Engineer: The target is a muconolactone isomerase domain-containing protein from Cytophagales.

Target sequence: MAKFVVTLRLPDFFDEDFIALIPRHRAFISRLIEDNVIDSYAISADRTRGWVTMNGQSAEAIRAVVEQFPLYRFLRGVEIDELFVFDSKASHFPAISLN

Starting minibinder: KDLNEEEIEKIKELIQEIKDLQYEIRDLVFDLLFGDEGDDEEDEEEEEEELEEIREKMRELRRLREELRELLEQL

This is the structural model for those sequences.
Amino acid sequence: MAKFVVTLRLPDFFDEDFIALIPRHRAFISRLIEDNVIDSYAISADRTRGWVTMNGQSAEAIRAVVEQFPLYRFLRGVEIDELFVFDSKASHFPAISLN
Amino acid sequence: KDLNEEEIEKIKELIQEIKDLQYEIRDLVFDLLFGDEGDDEEDEEEEEEELEEIREKMRELRRLREELRELLEQL
């Protein structure tokens, strides 16, 4: 199991088809977070990019998951990079505090 | 082809209204998708109300774009 960062180029135009898929997309993402497939996500302040940290077997497996996003077809680009190091407050705290 | 000052100002105002509405819609969409964690209620009614607000503004945007197109066709 490896960790990846997925860079998403976000759309700047939203049609009715996009809007109709929002509830399904939100539910899909929540499930991935619950299942530890997604660790975190962030959206740039100008809302042009998103970054999602994900767990998977390979970049190809991660791409397959991203392609299942209900809003995938509206993304303007997807880049996947495997991480050598990922460090955060959350990753340090739970391991140390287990007593 | 010669636009008077009043016609130029009307076109400018309409273009600005369209731009402002586009940004408003974009903010609402991102608030719905990634909204405030502290007040992020997942209840179905709130989500539907937010979706309807977005749809209403999209209809308004369509009207404004049509108005601009018609104005430009008269010139």
């Amino acid at each position: 199991m490896a960790k990846f960062v997925v860079t998403l180029r976000l759309p700047d135009f939203f049609d009715e088809d996009f809007i109709a898929l929002i509830p399904r997309h939100r539910a899909f993402i929540s499930r991935l977070i619950e299942d530890n497939v997604i660790d975190s996500y962030a959206i740039s302040a100008d809302r042009t990019r998103g970054w999602v940290t994900m767990n998977g077997q390979s970049a190809e497996a991660i791409r397959a998951v991203v392609e299942q996003f209900p809003l995938y077809r509206f993304l303007r680009g997807v880049e996947i990079d495997e991480l050598f190091v990922f460090d955060s407050k959350a990753s340090h705290f739970p391991a140390i505090s287990l007593n | 082809k010669d636009l008077n000052e009043e016609e130029i100002e009307k076109i400018k105002e309409l273009i600005q209204e369209i731009k402002d509405l586009q940004y408003e819609i974009r903010d609402l969409v991102f608030d719905l998708l990634f909204g405030d964690e502290g007040d992020d209620e997942e209840d179905e009614e709130e989500e539907e109300e937010e979706l309807e607000e977005i749809r209403e503004k999209m209809r308004e945007l369509r009207r404004l774009r049509e108005e601009l197109r018609e104005l430009l066709e008269q010139l």

Analyst: All structures and effects on binding here are computed from models of the complex, not measured.

Engineer: What does L51V do, in the binder's second helix?

Analyst: Predicted binding is weaker. Leu51 rests against the target's Ile22 and Pro23, whereas valine meets Ile19 instead. The shorter side chain probably cannot reach across the same hydrophobic patch. The starting design remains the current lead.

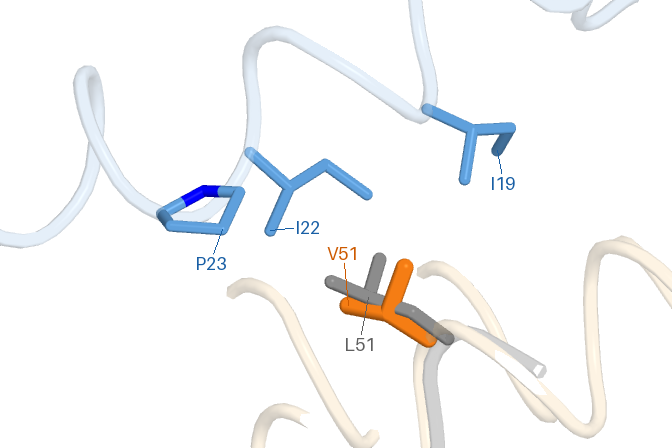
L51V near target Ile19, Ile22 and Pro23, with the old side chain gray, the new one orange and target residues blue. The close-ups each come from a single predicted structure, whose polar contacts are dashed; the text follows the consensus of the predictions, so the two can differ.

Engineer: What about L33N+E47L, one swap in each helix?

Analyst: The modelled interface deteriorates, so neither is kept. Leu33 nestles against the target's Phe18, Ile22 and Leu71, but polar asparagine retains only Ile22. Leu47 still touches target Pro23 and lies against target Arg26, without the salt bridge that Glu47 makes to it. Either loss could be responsible.

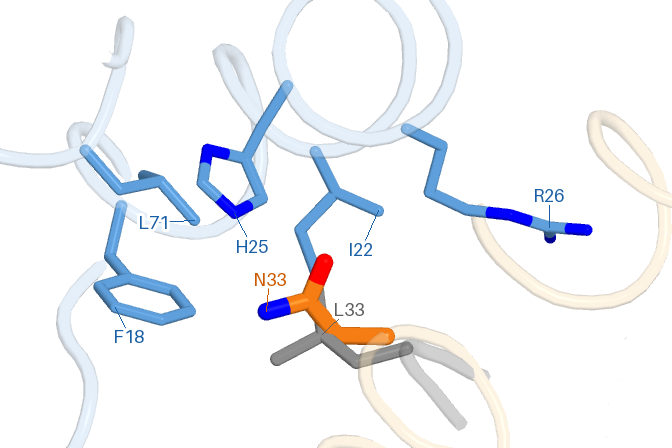
L33N with target Phe18, Ile22, His25, Arg26 and Leu71.

Engineer: And L33E+L51V?

Analyst: This candidate is predicted to bind far more weakly, and the model cannot place it reliably. It fares worse than L51V alone, which points to Glu33 as an added burden, probably because it brings a charge to the target's nonpolar Phe18, Ile22 and Leu71.

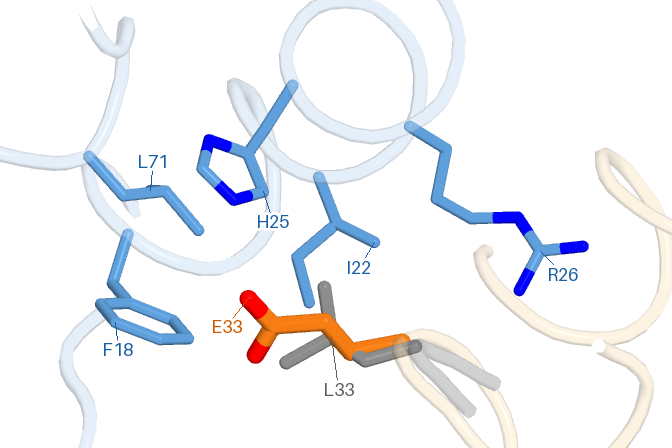
L33E with target Phe18, Ile22, His25, Arg26 and Leu71.

Engineer: How does F30N+E47R fare?

Analyst: Predicted affinity is much lower, with no dependable arrangement of the complex. In the current lead, Phe30 lies against the target's Leu10, Phe14, Ile43 and Arg47. Asparagine would cover less of that surface, while an arginine at binder position 47 would face target Arg26 with a like charge. Their effects cannot be separated.

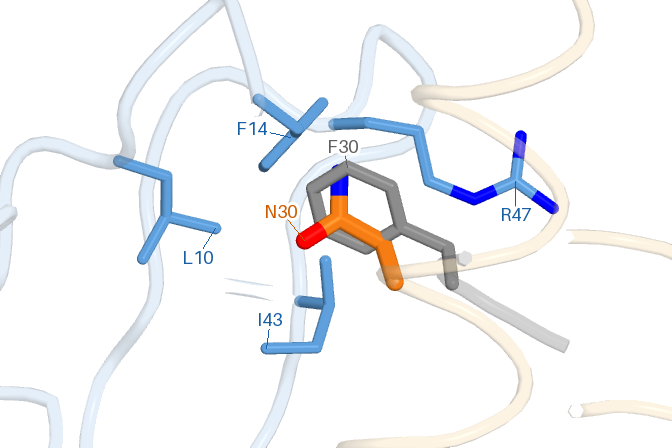
F30N with target Leu10, Phe14, Ile43 and Arg47.

Engineer: What happens with F30E+L51Q?

Analyst: The modelled interface deteriorates sharply, leaving no trustworthy contacts to inspect. Both swaps put polar groups where the binder had hydrophobic packing, around target Leu10, Phe14 and Ile43 for one and Ile22 and Pro23 for the other. Burying those groups is plausibly costly.

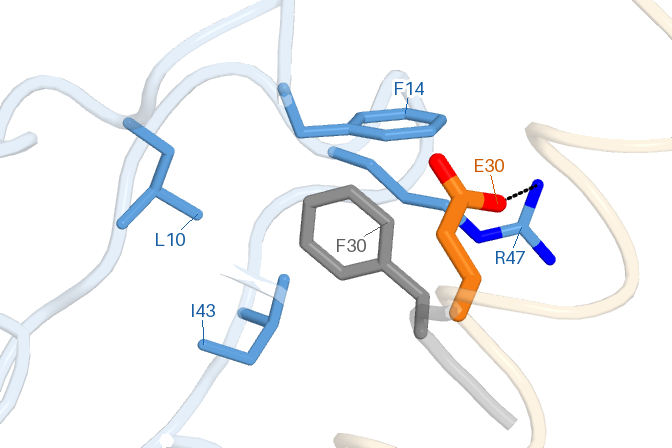
F30E with target Leu10, Phe14, Ile43 and Arg47.

Engineer: What does F34W do, in the loop between the helices?

Analyst: Predicted binding is about the same. Tryptophan leans on the target's Tyr41 and Ile43 just as phenylalanine does. There seems to be room for the larger ring but no reward for it, and Phe34 stays.

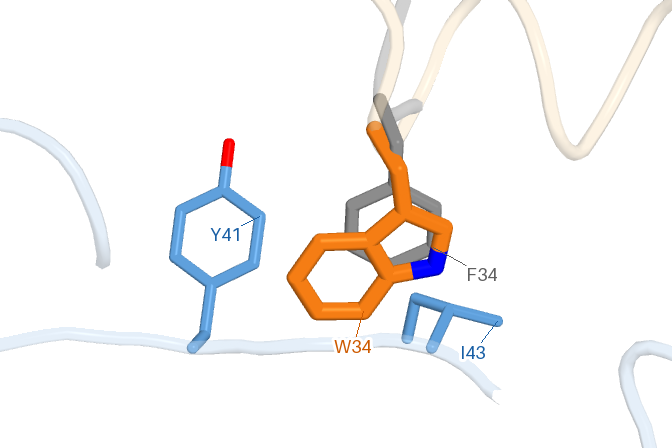
F34W with target Tyr41 and Ile43.

Engineer: And R65Q, farther along the second helix?

Analyst: It leaves predicted affinity essentially unchanged. Arg65 only grazes target Phe13, and glutamine makes no lasting contact, so this position probably contributes little. The swap is not adopted.

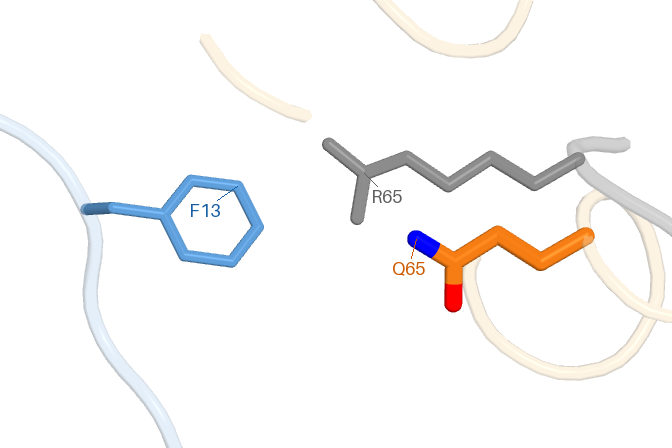
R65Q near target Phe13.

Engineer: What comes of L33F+L51P?

Analyst: The candidate is predicted to bind far worse, and its position on the target is uncertain. Phenylalanine may crowd the space Leu33 fills beside target Phe18, Ile22 and Leu71. Proline may distort the second helix where Leu51 meets target Ile22 and Pro23. Either could explain the result.

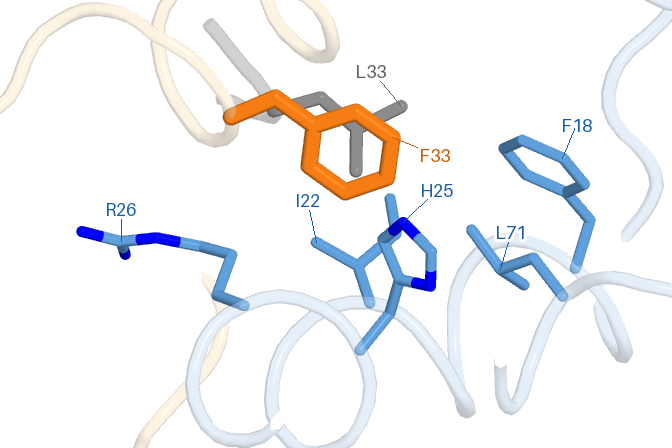
L33F with target Phe18, Ile22, His25, Arg26 and Leu71.

Engineer: How about G35P+M58L, in the loop and second helix?

Analyst: The modelled interface improves, and this becomes the current lead. Gly35 has no steady contact, while proline brushes target Tyr41. Leu58 only skims target Phe14, Asp15, Glu16 and Ile19, where methionine packed against the last three. The binder's Arg26 also loses its hydrogen bond to the backbone of target Asp46. These contacts hardly explain a gain. Proline may stiffen the loop beside Phe34, but neither swap can be credited alone.

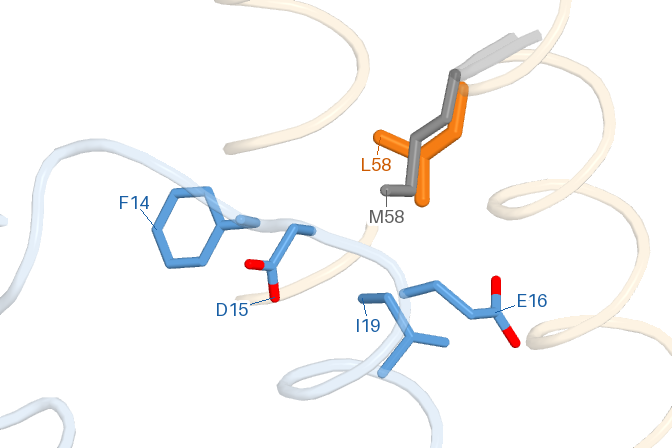
M58L with target Phe14, Asp15, Glu16 and Ile19.

Engineer: What does R26L+E47Y do, with one swap in each helix?

Analyst: Predicted binding is much weaker than for the current lead. Leu26 keeps arginine's packing against target Phe14 and Arg47. Tyr47 still lies against target Pro23 and Arg26 but cannot form the salt bridge. Nearby, binder Leu32, Leu33 and Leu51 lose their packing with target Arg26, Leu71 and Ile22, respectively. Despite some new contacts elsewhere, the hydrophobic center appears to loosen.

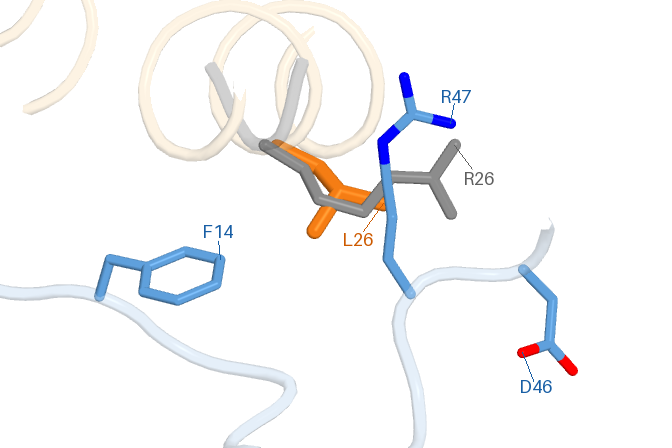
R26L with target Phe14, Asp46 and Arg47.

Engineer: And R26H+E47Y?

Analyst: It is predicted to bind worse than the current lead. His26 also packs against target Phe14 and Arg47. Tyr47 hydrogen-bonds to target Arg26, but the salt bridges to that arginine from binder positions 42 and 47 are both gone, and Leu32 and Leu33 again lose packing. Alongside Tyr47, histidine is less damaging than leucine, perhaps because position 26 prefers some polarity.

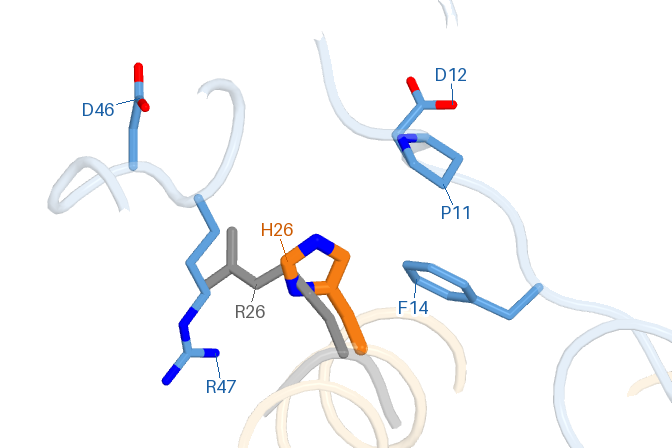
R26H with target Pro11, Asp12, Phe14, Asp46 and Arg47.

Engineer: What about R26F+D27Q, neighbors in the first helix?

Analyst: Predicted affinity is far lower. Phe26 preserves the packing against target Phe14 and Arg47, but Gln27 scarcely reaches that arginine, with which Asp27 forms a salt bridge. Losing the charge pair is a plausible cause, although the ring at 26 may contribute.

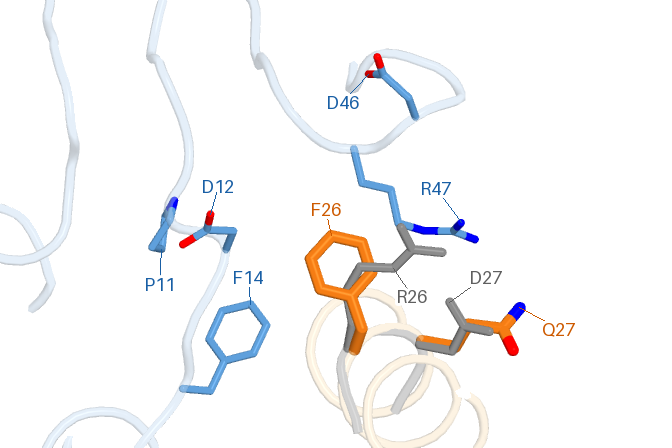
R26F+D27Q with target Pro11, Asp12, Phe14, Asp46 and Arg47.

Engineer: How does E47W+I54F turn out, both in the second helix?

Analyst: The model gives weaker binding, so the current lead stands. Trp47 covers target Ile19, Ile22 and Pro23 but abandons target Arg26. Phe54 extends beyond target Ile19 to Phe14 and Asp15. Binder Leu32 loses its packing and backbone hydrogen bond with target Arg26. The added bulk apparently does not repay the lost polar interactions.

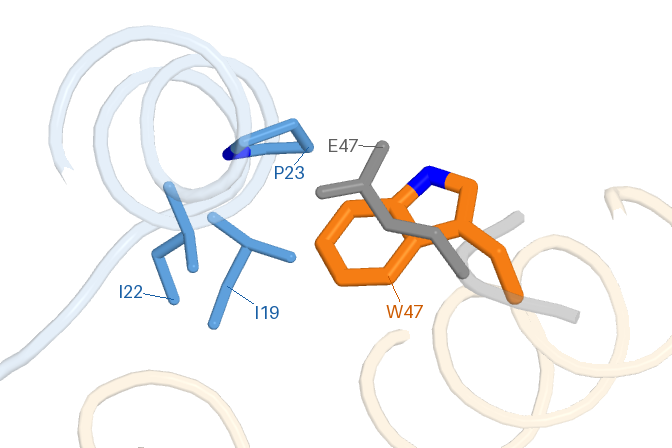
E47W with target Ile19, Ile22 and Pro23, the old binder laid onto the new pose.

Engineer: What does F30Y do, in the first helix?

Analyst: This candidate is predicted to bind more tightly and becomes the current lead. Tyrosine keeps the ring's contacts with target Leu10, Phe14, Ile43 and Arg47, and adds a hydrogen bond to the backbone of target Pro11. Binder Arg26 regains its bond to the target Asp46 backbone, while Leu33 picks up target His25 and Phe34 picks up target Ala42. Unlike asparagine or glutamate here, tyrosine offers a polar group without sacrificing the ring, which probably explains the benefit.

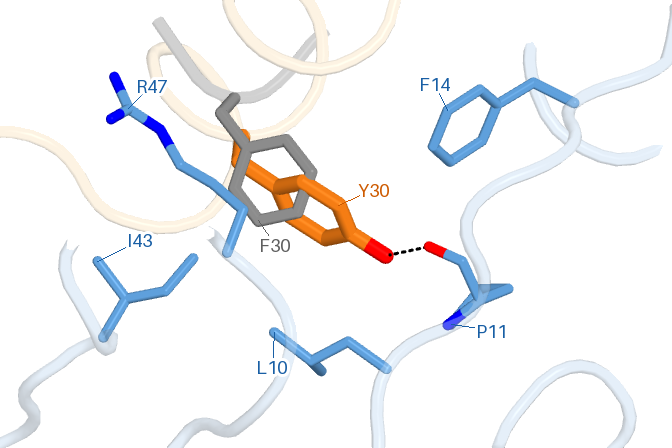
F30Y with target Leu10, Pro11, Phe14, Ile43 and Arg47.

Engineer: And Q22N+V29I, in the same helix?

Analyst: The modelled interface is about as good as before, and neither swap is retained. Asn22 lightly touches target Asp12, where glutamine had no steady partner. Ile29 adds target Ile19 and Ile22 to valine's contacts with Phe14 and Phe18. However, binder Leu32 loses target Ile22 and Leu33 loses target His25, so the packing may simply be redistributed.

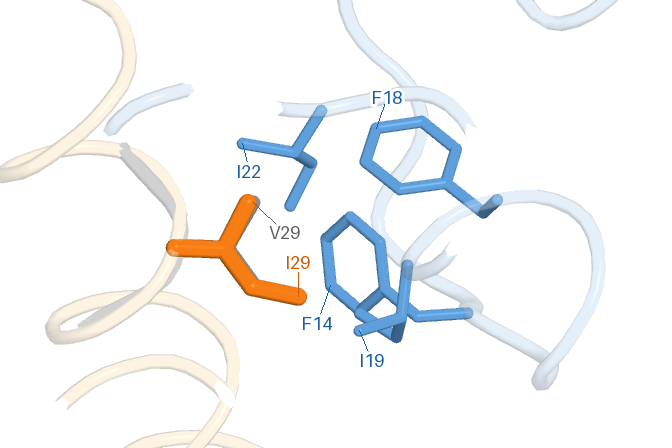
V29I with target Phe14, Phe18, Ile19 and Ile22.

Engineer: What happens with N4T+R26K?

Analyst: Predicted binding holds level, leaving the current lead in place. Position 4, near the binder's N-terminus, makes no lasting contact either way. Lys26 preserves the packing on target Phe14 and Arg47 and the bond to the Asp46 backbone, and adds a salt bridge to target Asp12. Lysine seems an adequate substitute, though the new charge pair brings no evident gain.

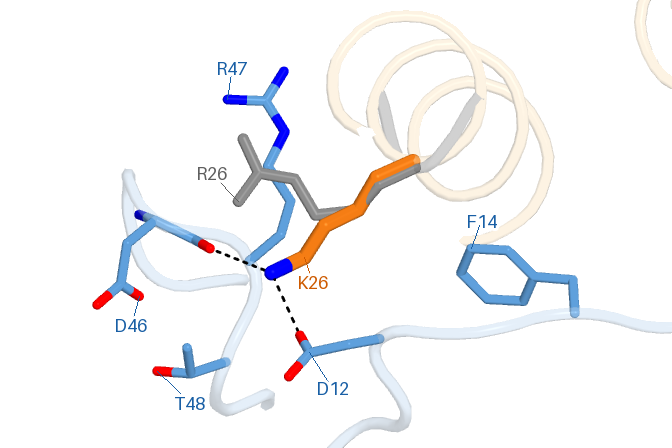
R26K with target Asp12, Phe14, Asp46, Arg47 and Thr48.

Engineer: What about E53A, in the second helix?

Analyst: There is no real change in predicted affinity. Neither glutamate nor alanine steadily touches the target, which probably explains the indifference. Glu53 stays.

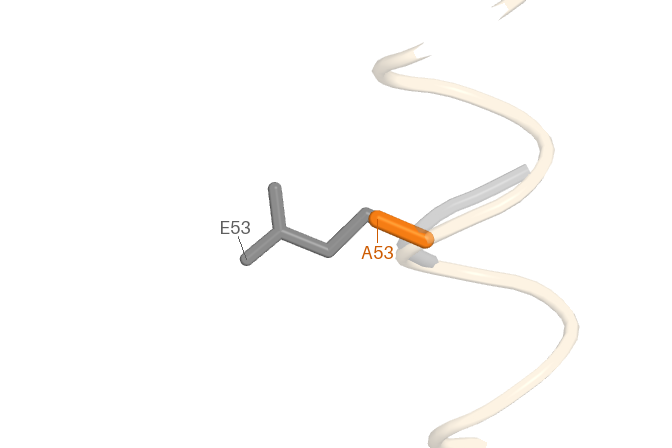
E53A, with no target residue close enough to be drawn.

Engineer: How does R26K+L71V fare?

Analyst: It is predicted to bind about as well as the current lead and is not adopted. Lys26 again pairs with target Asp12 while keeping arginine's packing and backbone bond. Binder position 71, late in the second helix, has no steady contact as leucine or valine. Binder Leu33 loses target His25 at no apparent cost.

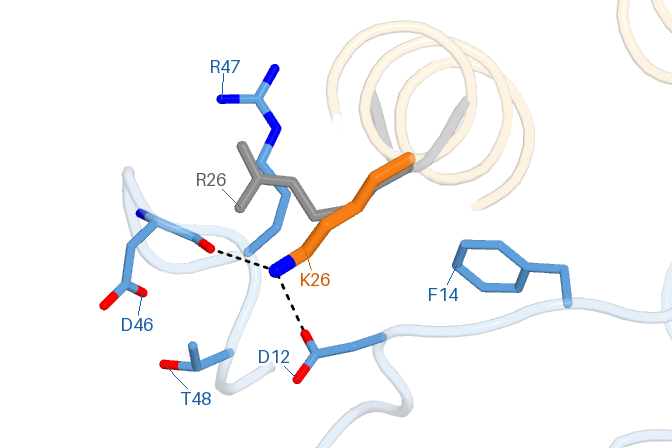
R26K with target Asp12, Phe14, Asp46, Arg47 and Thr48.

Engineer: And L51V+I54Q?

Analyst: Predicted binding is far weaker, with no reliable placement on the target. Valine shortens the side chain covering target Ile22 and Pro23, and glutamine puts a polar group where Ile54 meets target Ile19. L51V alone was less harmful, suggesting that Gln54 adds to the damage, though that comparison involves an earlier lead.

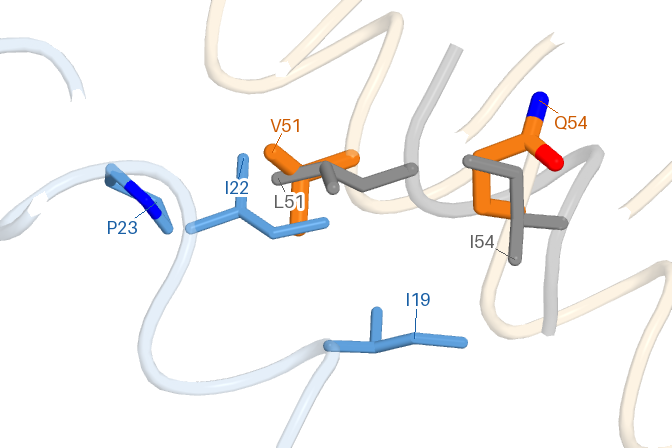
L51V+I54Q with target Ile19, Ile22 and Pro23.

Engineer: Which design comes out best overall?

Analyst: The one carrying F30Y+G35P+M58L. It is predicted to bind far better than the start, and its interface is modelled with confidence.

Final sequence: KDLNEEEIEKIKELIQEIKDLQYEIRDLVYDLLFPDEGDDEEDEEEEEEELEEIREKLRELRRLREELRELLEQL

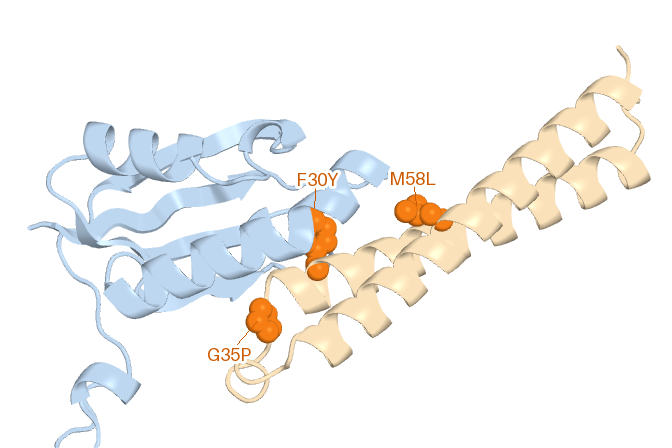
The final complex, with the target pale blue, the binder pale orange and side chains that differ from the start as orange spheres.

Engineer: What does this target want from a binder?

Analyst: The predictions favor a closely fitted hydrophobic center bordered by charge pairs. Binder position 30 does best as tyrosine, whose ring packs among target Leu10, Phe14 and Ile43 while it hydrogen-bonds to the Pro11 backbone. Position 34 suits an aromatic ring against target Tyr41 and Ile43. Leu33, Leu51 and Ile54 supply aliphatic side chains for the target's Phe18, Ile19, Ile22 and Pro23, helped by Leu32 and by valine or isoleucine at 29. Pro35 and Leu58 are favored as a pair.

Around that center, the models favor acids facing the target's arginines: Asp27 and Asp31 toward Arg47, and Glu42 and Glu47 toward Arg26. Binder position 26 suits arginine or lysine, able to pack on target Phe14 and reach the Asp46 backbone.

The predictions argue against shortening Leu51, placing small polar or acidic side chains at 30, 33, 51 or 54, introducing proline within the second helix, or giving up the acids at 27 and 47, although most of that evidence comes from paired swaps. Extra contacts alone are not enough, and changes away from the interface offer no predicted gain.